Our target is a WGR domain-containing protein from Methylobacterium tardum, possibly just one domain of it: MQSQCVTYRVLERLDGRFDIEVTGTNGFTVQREGFTSVTEADAALRDLRAALSIRRWHLVPQGGPALA

Our starting binder is an antibody Fv: VH: EVQLVESGGGLVQPGGSLRLSCAASGFTVKNYRIHWVRQAPGKGLEWVAYIRPKRKKTSYADSVKGRFTISADTSKNTAYLQMNSLRAEDTAVYYCARTKSSSGGFYDFAFAYWGQGTLVTVSS VL: DIQMTQSPSSLSASVGDRVTITCRASQSVIFWPAWYQQKPGKAPKLLIYSGSSLQSGVPSRFSGSRSGTDFTLTISSLQPEDFATYYCQQFDFFDGITFGQGTKVEIK

Modelled complex:
């Protein structure tokens, strides 16, 4: 993509909770952990996507678009 | 009580190596990003590296990439900075620091907790 | 890349003065700066996080604000213990963590 991209992945833990990992193009990585549902994780991703759009950055899944 | 205690600083010749330790108490190192920030004498703050032990993620400033390695031993609740091929410009006080909270969202990169620092002097 | 320019590099002030320190971003930012106080021989101390939120234990005379791409630390009435060097800190997914060059606040 021509726009700047920030990648994310959602990691399911053995206890049924979810973590989000976000990575910039420089490899710098941040995490937010312990979501109790995928709904909470999705809400956090929507908030992050909205914040990134201010600078025309796109939040995309690590490894490309979601499963077909 | 969150505490971070750095150790391992000292005098070393250019090209030499040194390992710094950041012993943590009052929290579990595994769950947080631990950072190293340095300050050359009379100069400002420079971020050096971080580790996120739970995810085995690391990142380095360009000025140290390839020479420094950050690691953690979660059983000892301690982070480490291995510094190789040291140069005069690496002379600084080295602080370890922890962010305010891992649950503070993507936007909280503030360092609420700092050690007292350990001095590294690289001189012939 | 976002560049943060901290100004002034130093200032002289008297107890009771209102002091303003600025970090200017070269473009709009997503991640609002943190502010630190540092005294000689001591580690930095967090004052303000997320642009305007006051860290626990920090006096209310410290405040952070934003106007466009200018982020400001204000000390409303300078006290003797406030003579120190102040740093802003920025995060960007592409540049990582960077600090401003510092502002030394000295006794007049």

Let's look at the site. Its strands offer hydrophobic side chains, including Val22, Phe28 and Val30, along with polar Gln31 and acidic Glu21 and Glu33. Thr25 and Asn26 sit in a loop, and a helix contributes Leu48, Ala51, Leu52 and Arg55.

I'll mark the antibody's heavy and light chains with H: and L:, numbering each sequentially, and leave target residues without a prefix. Every structure and binding effect here is computed, and none is measured. Each mutant is made from the best design so far, the current lead. At first that is the starting Fv, which cannot be placed on the target with confidence.

## Mutant 1

H:Tyr50→Ile + L:Asp92→Tyr is expected to weaken the complex. CDR-H2 loses an aromatic ring, while CDR-L3 trades a negative charge for one. Neither design has a reliable pose, so contacts can't tell us why, and we keep the starting Fv.

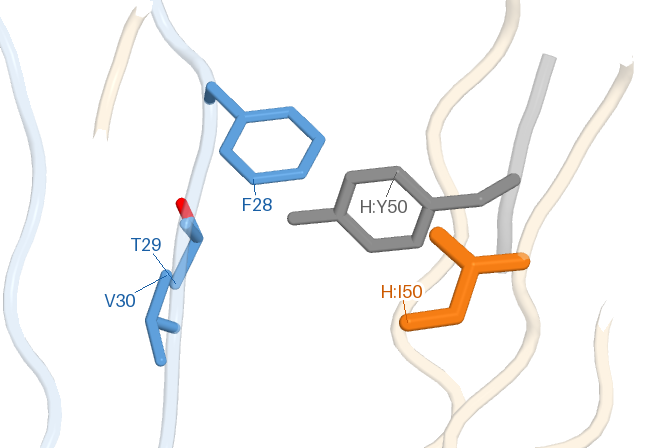
H:Tyr50→Ile, with the old side chain gray, the new one orange, and target residues Phe28, Thr29 and Val30 blue. Throughout, dashed lines are the polar contacts of just the one model drawn; the discussion ignores those that don't recur across predictions.

## Mutant 2

L:Phe93→Met probably makes no difference to predicted binding. This CDR-L3 position stays hydrophobic but becomes more flexible. We still have no trustworthy pose to interpret, and the swap is dropped.

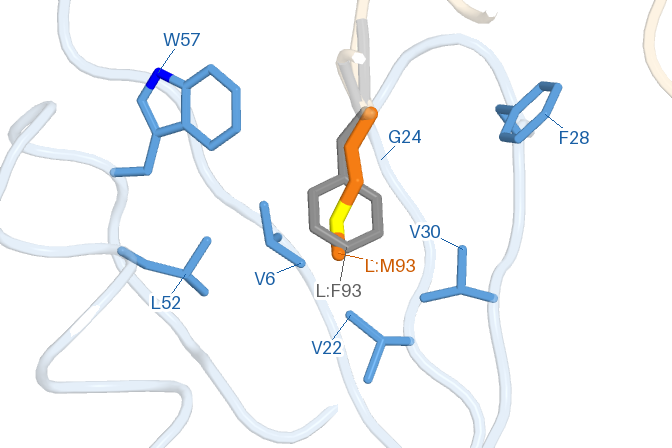
L:Phe93→Met, with target residues including Val6, Val22 and Val30.

## Mutant 3

Against the current lead, H:Arg55→Glu + H:Gly105→Asn is predicted to be equivalent. One swap reverses a charge in CDR-H2, and the other adds a polar side chain in CDR-H3. The placement remains uncertain, and neither is kept.

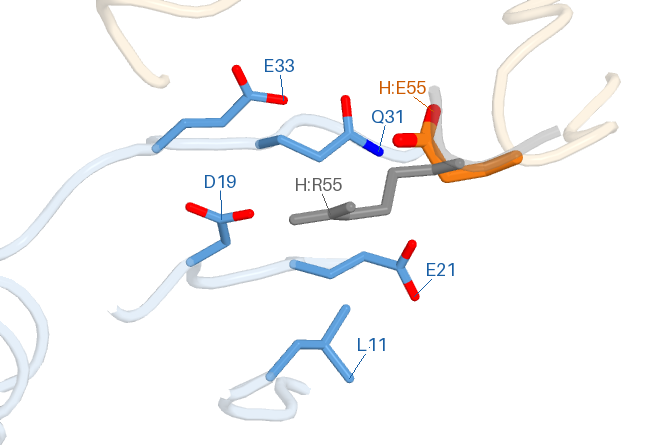
H:Arg55→Glu, with the target's Asp19, Glu21 and Glu33.

## Mutant 4

H:Arg55→Trp + L:Phe94→Gly is expected to strengthen the complex, and we now have a pose to read. H:Trp55 lies across Leu11, Asp19, Glu21, Gln31 and Glu33, and hydrogen-bonds to Glu33. Tryptophan plausibly suits this partly polar surface because it combines a broad ring with a hydrogen-bond donor. In CDR-L3, the backbone of L:Gly94 hydrogen-bonds to Asn26, perhaps helped by glycine's flexibility. We can't divide the credit, and both swaps go forward.

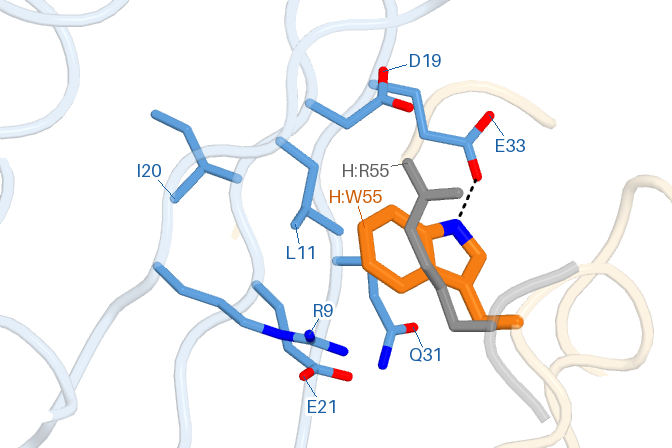
H:Arg55→Trp, with the target's Leu11, Asp19, Glu21, Gln31 and Glu33.

## Mutant 5

H:Ser59→Trp + H:Gly104→Tyr probably leaves modelled binding where it is. In CDR-H2, H:Ser59 touches Phe28 and hydrogen-bonds to the Thr29 backbone. Tryptophan covers Asn26, Gly27 and Phe28 but gives up that bond, so gains and losses may cancel. In CDR-H3, the new tyrosine only grazes Arg32. We keep neither.

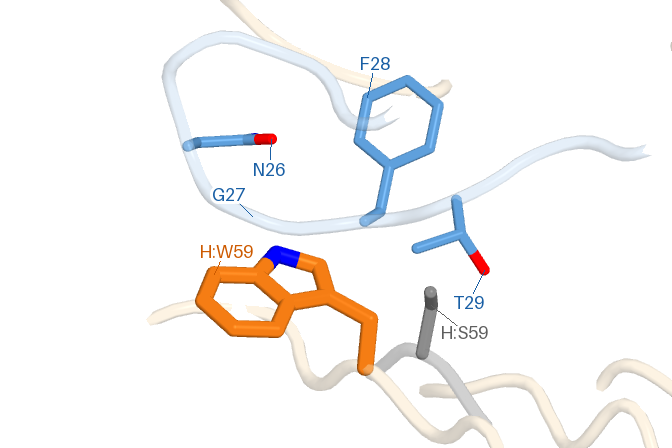
H:Ser59→Trp, with target residues Asn26 through Thr29.

## Mutant 6

H:Arg52→Phe is computed to be level with the current lead, which stays. This CDR-H2 arginine rests against Gln31 and forms a salt bridge with Glu33, whereas phenylalanine keeps only the Gln31 contact. That suggests the bridge is dispensable, though hydrogen bonds also shift elsewhere.

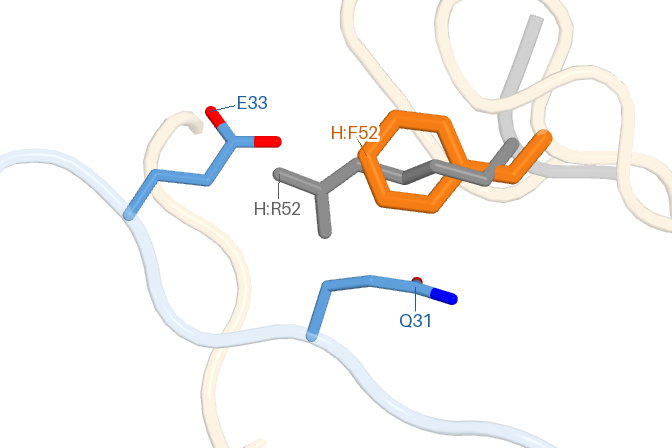
H:Arg52→Phe, with the target's Gln31 and Glu33.

## Mutant 7

Note that H:Ser102→Leu + L:Phe91→Leu is expected to weaken the complex. Neither residue at H:102, in CDR-H3, makes steady contact. In CDR-L3, L:Phe91 meets both Phe28 and Val30, while the smaller leucine reaches only Phe28. Poorer hydrophobic coverage is a reasonable explanation, but the swaps aren't tested separately. Both are discarded.

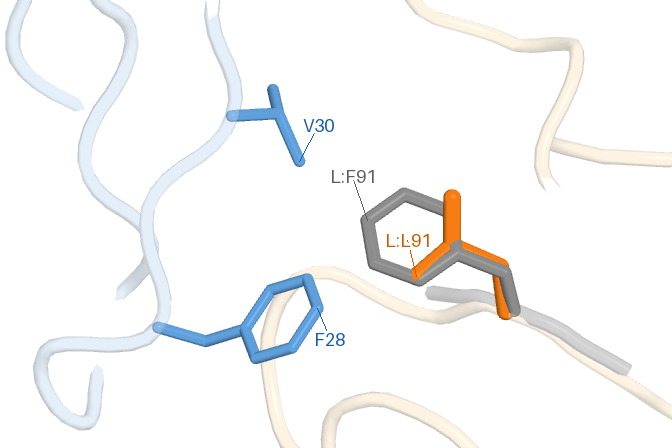
L:Phe91→Leu, with the target's Phe28 and Val30.

## Mutant 8

H:Phe109→Arg + L:Ile30→Met probably impairs predicted binding. In CDR-H3, H:Phe109 sits against Phe28 and Val30, and arginine finds no lasting partner. In CDR-L1, L:Ile30 touches Ala51, Leu52, Arg55 and Trp57. Methionine instead meets Leu45 and Arg49, with a backbone hydrogen bond to Tyr8, because the whole pose has changed. A charge facing the hydrophobic patch may be what displaces it. The current lead stays.

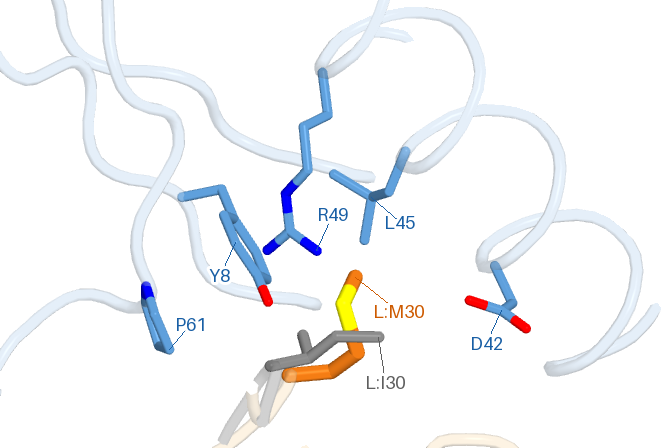
L:Ile30→Met, with the old binder laid onto the new pose and the target's Tyr8, Leu45 and Arg49.

## Mutant 9

Against the current lead, L:Ile30→Lys + L:Asp95→Ser is predicted to be stronger. Lysine keeps isoleucine's contact with Ala51, lets go of Leu52, Arg55 and Trp57, and reaches Ile54. At L:95, in CDR-L3, serine merely brushes Asn26, as aspartate does.

These local changes don't obviously explain the gain. It may come from adjustments elsewhere: although some CDR-H2 contacts go, H:Tyr107 now meets Leu48, H:Tyr50 hydrogen-bonds to Thr29, and the H:Gly104 backbone bonds to Arg32. We carry both swaps forward.

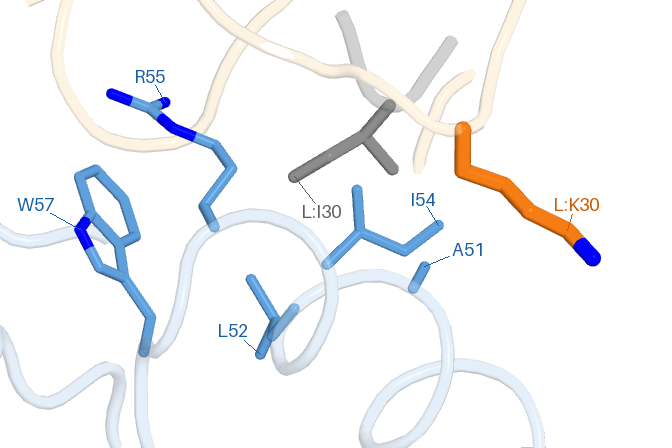
L:Ile30→Lys, with the target's Ala51, Leu52, Ile54, Arg55 and Trp57.

## Mutant 10

H:Arg52→Asn + L:Gln27→Asp is expected to leave the complex about as stable as before. Asparagine preserves a hydrogen bond to Gln31 but loses the Glu33 salt bridge. In CDR-L1, glutamine's hydrogen bond to the target's Arg55 becomes a glancing touch, so an opposite charge nearby doesn't guarantee a salt bridge. Neither swap stays.

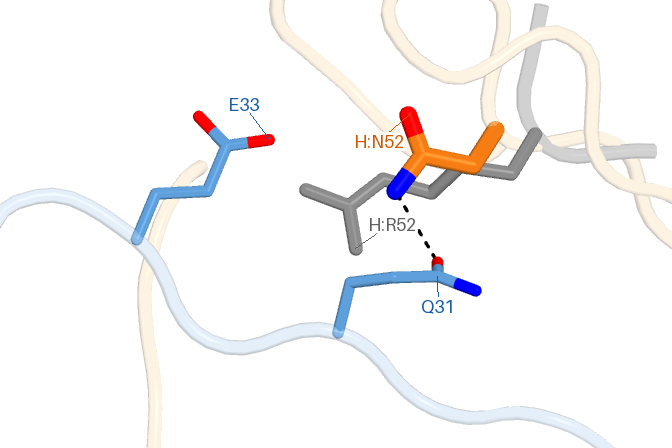
H:Arg52→Asn, with the target's Gln31 and Glu33.

## Mutant 11

H:Trp55→Tyr + H:Lys57→Phe probably impairs binding, and the predicted loss is large. Tyrosine hydrogen-bonds to Arg13 and still touches Glu33, but abandons the rest of tryptophan's footprint. Nearby in CDR-H2, phenylalanine lies against Glu21 and Gln31 but cannot reproduce lysine's salt bridge to Glu21. H:Lys54 also loses its bridge to Glu33. Either swap could be loosening the loop's hold on this acidic surface, and we drop both.

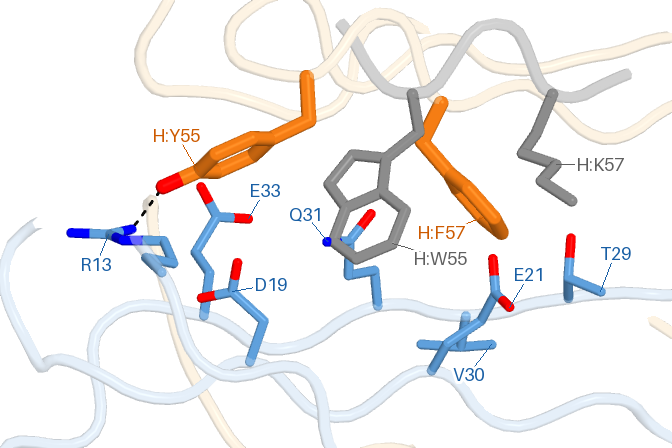
H:Trp55→Tyr + H:Lys57→Phe, with the target's Arg13, Glu21, Gln31 and Glu33.

## Mutant 12

H:Ser59→Asn is computed to bind more strongly than the current lead, and here a single swap earns the credit. Both residues touch Phe28, but the longer asparagine also hydrogen-bonds to the Asn26 backbone. Elsewhere, H:Arg33 gains a bond to the Thr29 backbone, and L:Phe93 gains a backbone bond to Thr25 and contact with Leu48. Since the earlier mutant with tryptophan here brings no gain, a well-placed polar group seems more useful than bulk. This becomes the current lead.

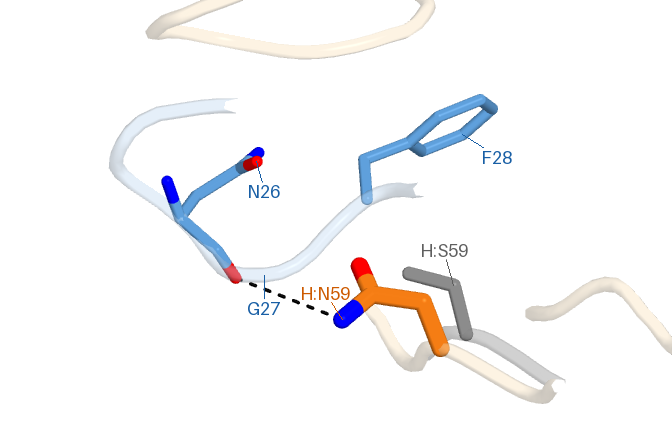
H:Ser59→Asn, with the target's Asn26, Gly27 and Phe28.

## Mutant 13

H:Lys57→Asp + H:Ser101→Arg is expected to weaken the complex greatly. Lysine's salt bridge to Glu21 disappears, and aspartate hardly reaches Thr29. H:Arg52 switches from Glu33 to Glu21, and H:Lys54 loses Glu33 too. In CDR-H3, H:101 has no steady contact before or after. I suspect the added acid is unwelcome beside the target's own acids. Neither swap is kept.

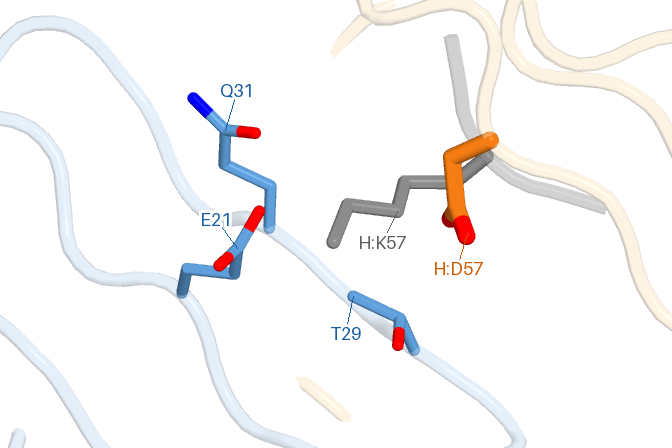
H:Lys57→Asp, with the target's Glu21, Thr29 and Gln31.

## Mutant 14

H:Tyr107→Arg probably impairs binding, by a wide margin in the prediction. This CDR-H3 tyrosine leans on Leu48 and Ala51, while arginine makes no stable contact. Backbone hydrogen bonds from H:Gly104 to Arg32 and from L:Phe93 to Thr25 go as well. This nonpolar face of the helix apparently suits a ring far better than a charge, so the tyrosine stays.

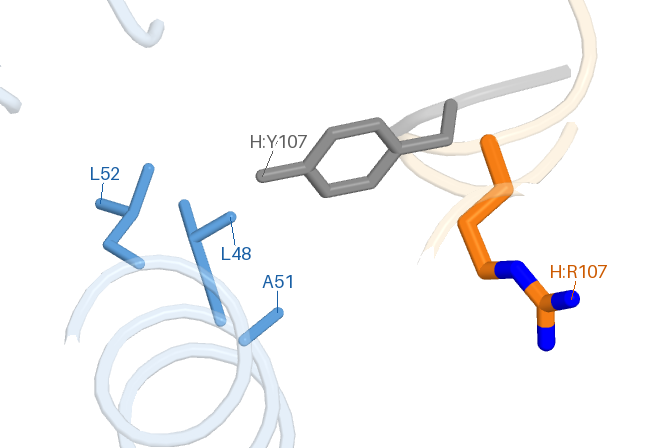
H:Tyr107→Arg, with the target's Leu48, Ala51 and Leu52.

## Mutant 15

Against the current lead, H:Ser103→Pro + H:Phe109→Leu is predicted to be equivalent. Both sit in CDR-H3, where proline, like serine, only skims the target. Leucine keeps phenylalanine's contacts with Phe28 and Val30. Recalling the arginine tried here, we can infer that H:109 needs hydrophobic character more than a ring. We move on without either swap.

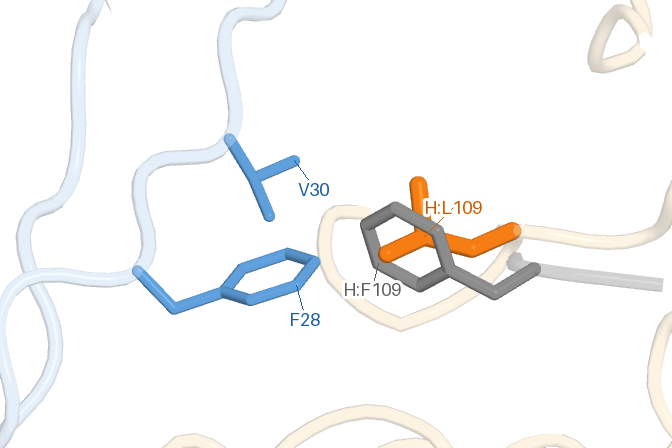
H:Phe109→Leu, with the target's Phe28 and Val30.

## Mutant 16

H:Arg52→Tyr + H:Ser101→Arg is expected to leave the strength of the complex unchanged. Tyrosine replaces the Glu33 salt bridge with a hydrogen bond and rests against Gln31, which may be an even trade. H:Arg101, like the serine, finds no steady partner. The current lead holds.

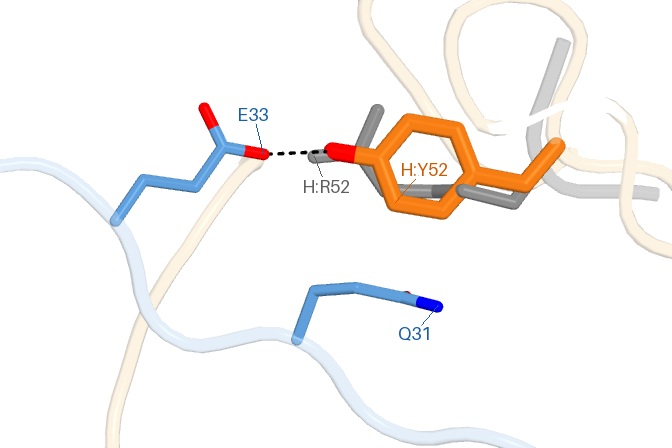
H:Arg52→Tyr, with the target's Gln31 and Glu33.

## Mutant 17

H:Arg52→Tyr alone probably makes no difference to predicted binding, and isn't kept. The ring again touches Gln31 and hydrogen-bonds to Glu33 in place of the salt bridge. Because the outcome is the same with or without H:Ser101→Arg, that swap looks neutral, which points to H:Lys57→Asp as the trouble in mutant 13.

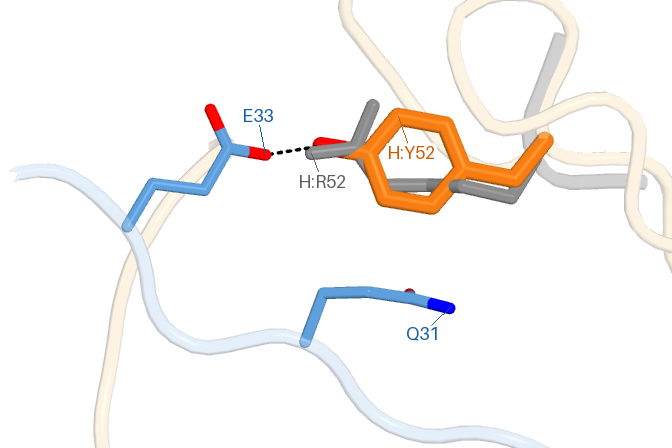
The single swap H:Arg52→Tyr, with target residues Gln31 and Glu33.

## Mutant 18

Against the current lead, H:Lys57→Tyr + L:Lys30→Met is predicted to be far weaker. Tyrosine forfeits the salt bridge and makes only faint contact with Glu21 and Gln31. Methionine keeps Ala51 and exchanges Ile54 for Leu52. Losing H:Lys57 again accompanies a large drop, though methionine may contribute, and both swaps are dropped.

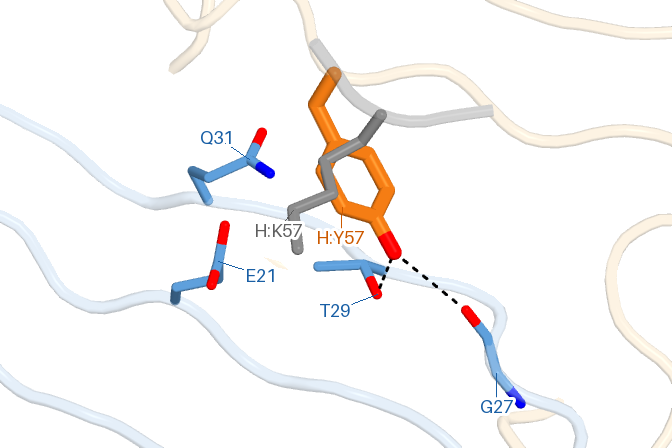
H:Lys57→Tyr, with the target's Glu21, Gly27, Thr29 and Gln31.

## What this target wants

The best design overall is mutant 12: VH: EVQLVESGGGLVQPGGSLRLSCAASGFTVKNYRIHWVRQAPGKGLEWVAYIRPKWKKTNYADSVKGRFTISADTSKNTAYLQMNSLRAEDTAVYYCARTKSSSGGFYDFAFAYWGQGTLVTVSS VL: DIQMTQSPSSLSASVGDRVTITCRASQSVKFWPAWYQQKPGKAPKLLIYSGSSLQSGVPSRFSGSRSGTDFTLTISSLQPEDFATYYCQQFDFGSGITFGQGTKVEIK

It carries H:Arg55→Trp + H:Ser59→Asn + L:Ile30→Lys + L:Phe94→Gly + L:Asp95→Ser. It is predicted to bind far better than the starting Fv, with moderate confidence in the modelled interface.

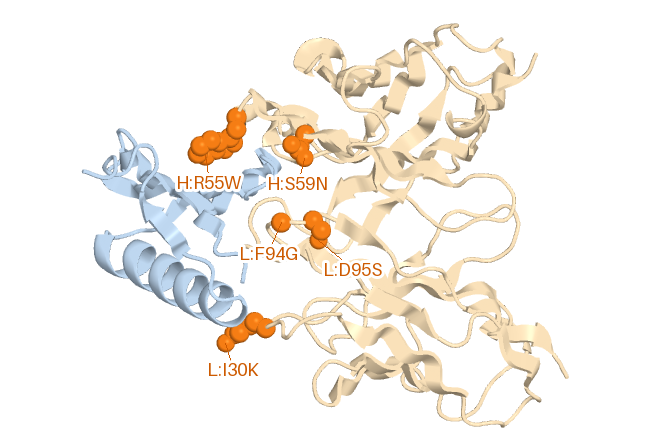
The whole final complex, with the target pale blue, the binder pale orange, and side chains that differ from the start as orange spheres.

So what do the predictions favor? First, they favor hydrophobic cover. H:Phe109 and L:Phe91 share Phe28 and Val30, H:Tyr107 lies on the helix, and H:Phe106 and L:Phe93 span strand and helix. Leucine appears acceptable at H:109, but is more doubtful at L:91.

Second, they favor a broad ring and positive charge against the acidic strands: tryptophan at H:55, with H:Lys57 paired to Glu21 despite the nearby Arg9. H:Lys54 pairs with Glu33, though it is never swapped itself. Salt bridges aren't all equally valuable, since H:52 tolerates phenylalanine, tyrosine and asparagine.

Third, they favor compact residues that hydrogen-bond to the loop at Asn26, namely asparagine at H:59 and, less certainly, glycine at L:94. Lysine at L:30 and serine at L:95 are supported only as a pair.

The predictions argue against arginine at H:107 and probably H:109, against an acid or an aromatic in place of H:Lys57, and, more tentatively, against shrinking H:Trp55.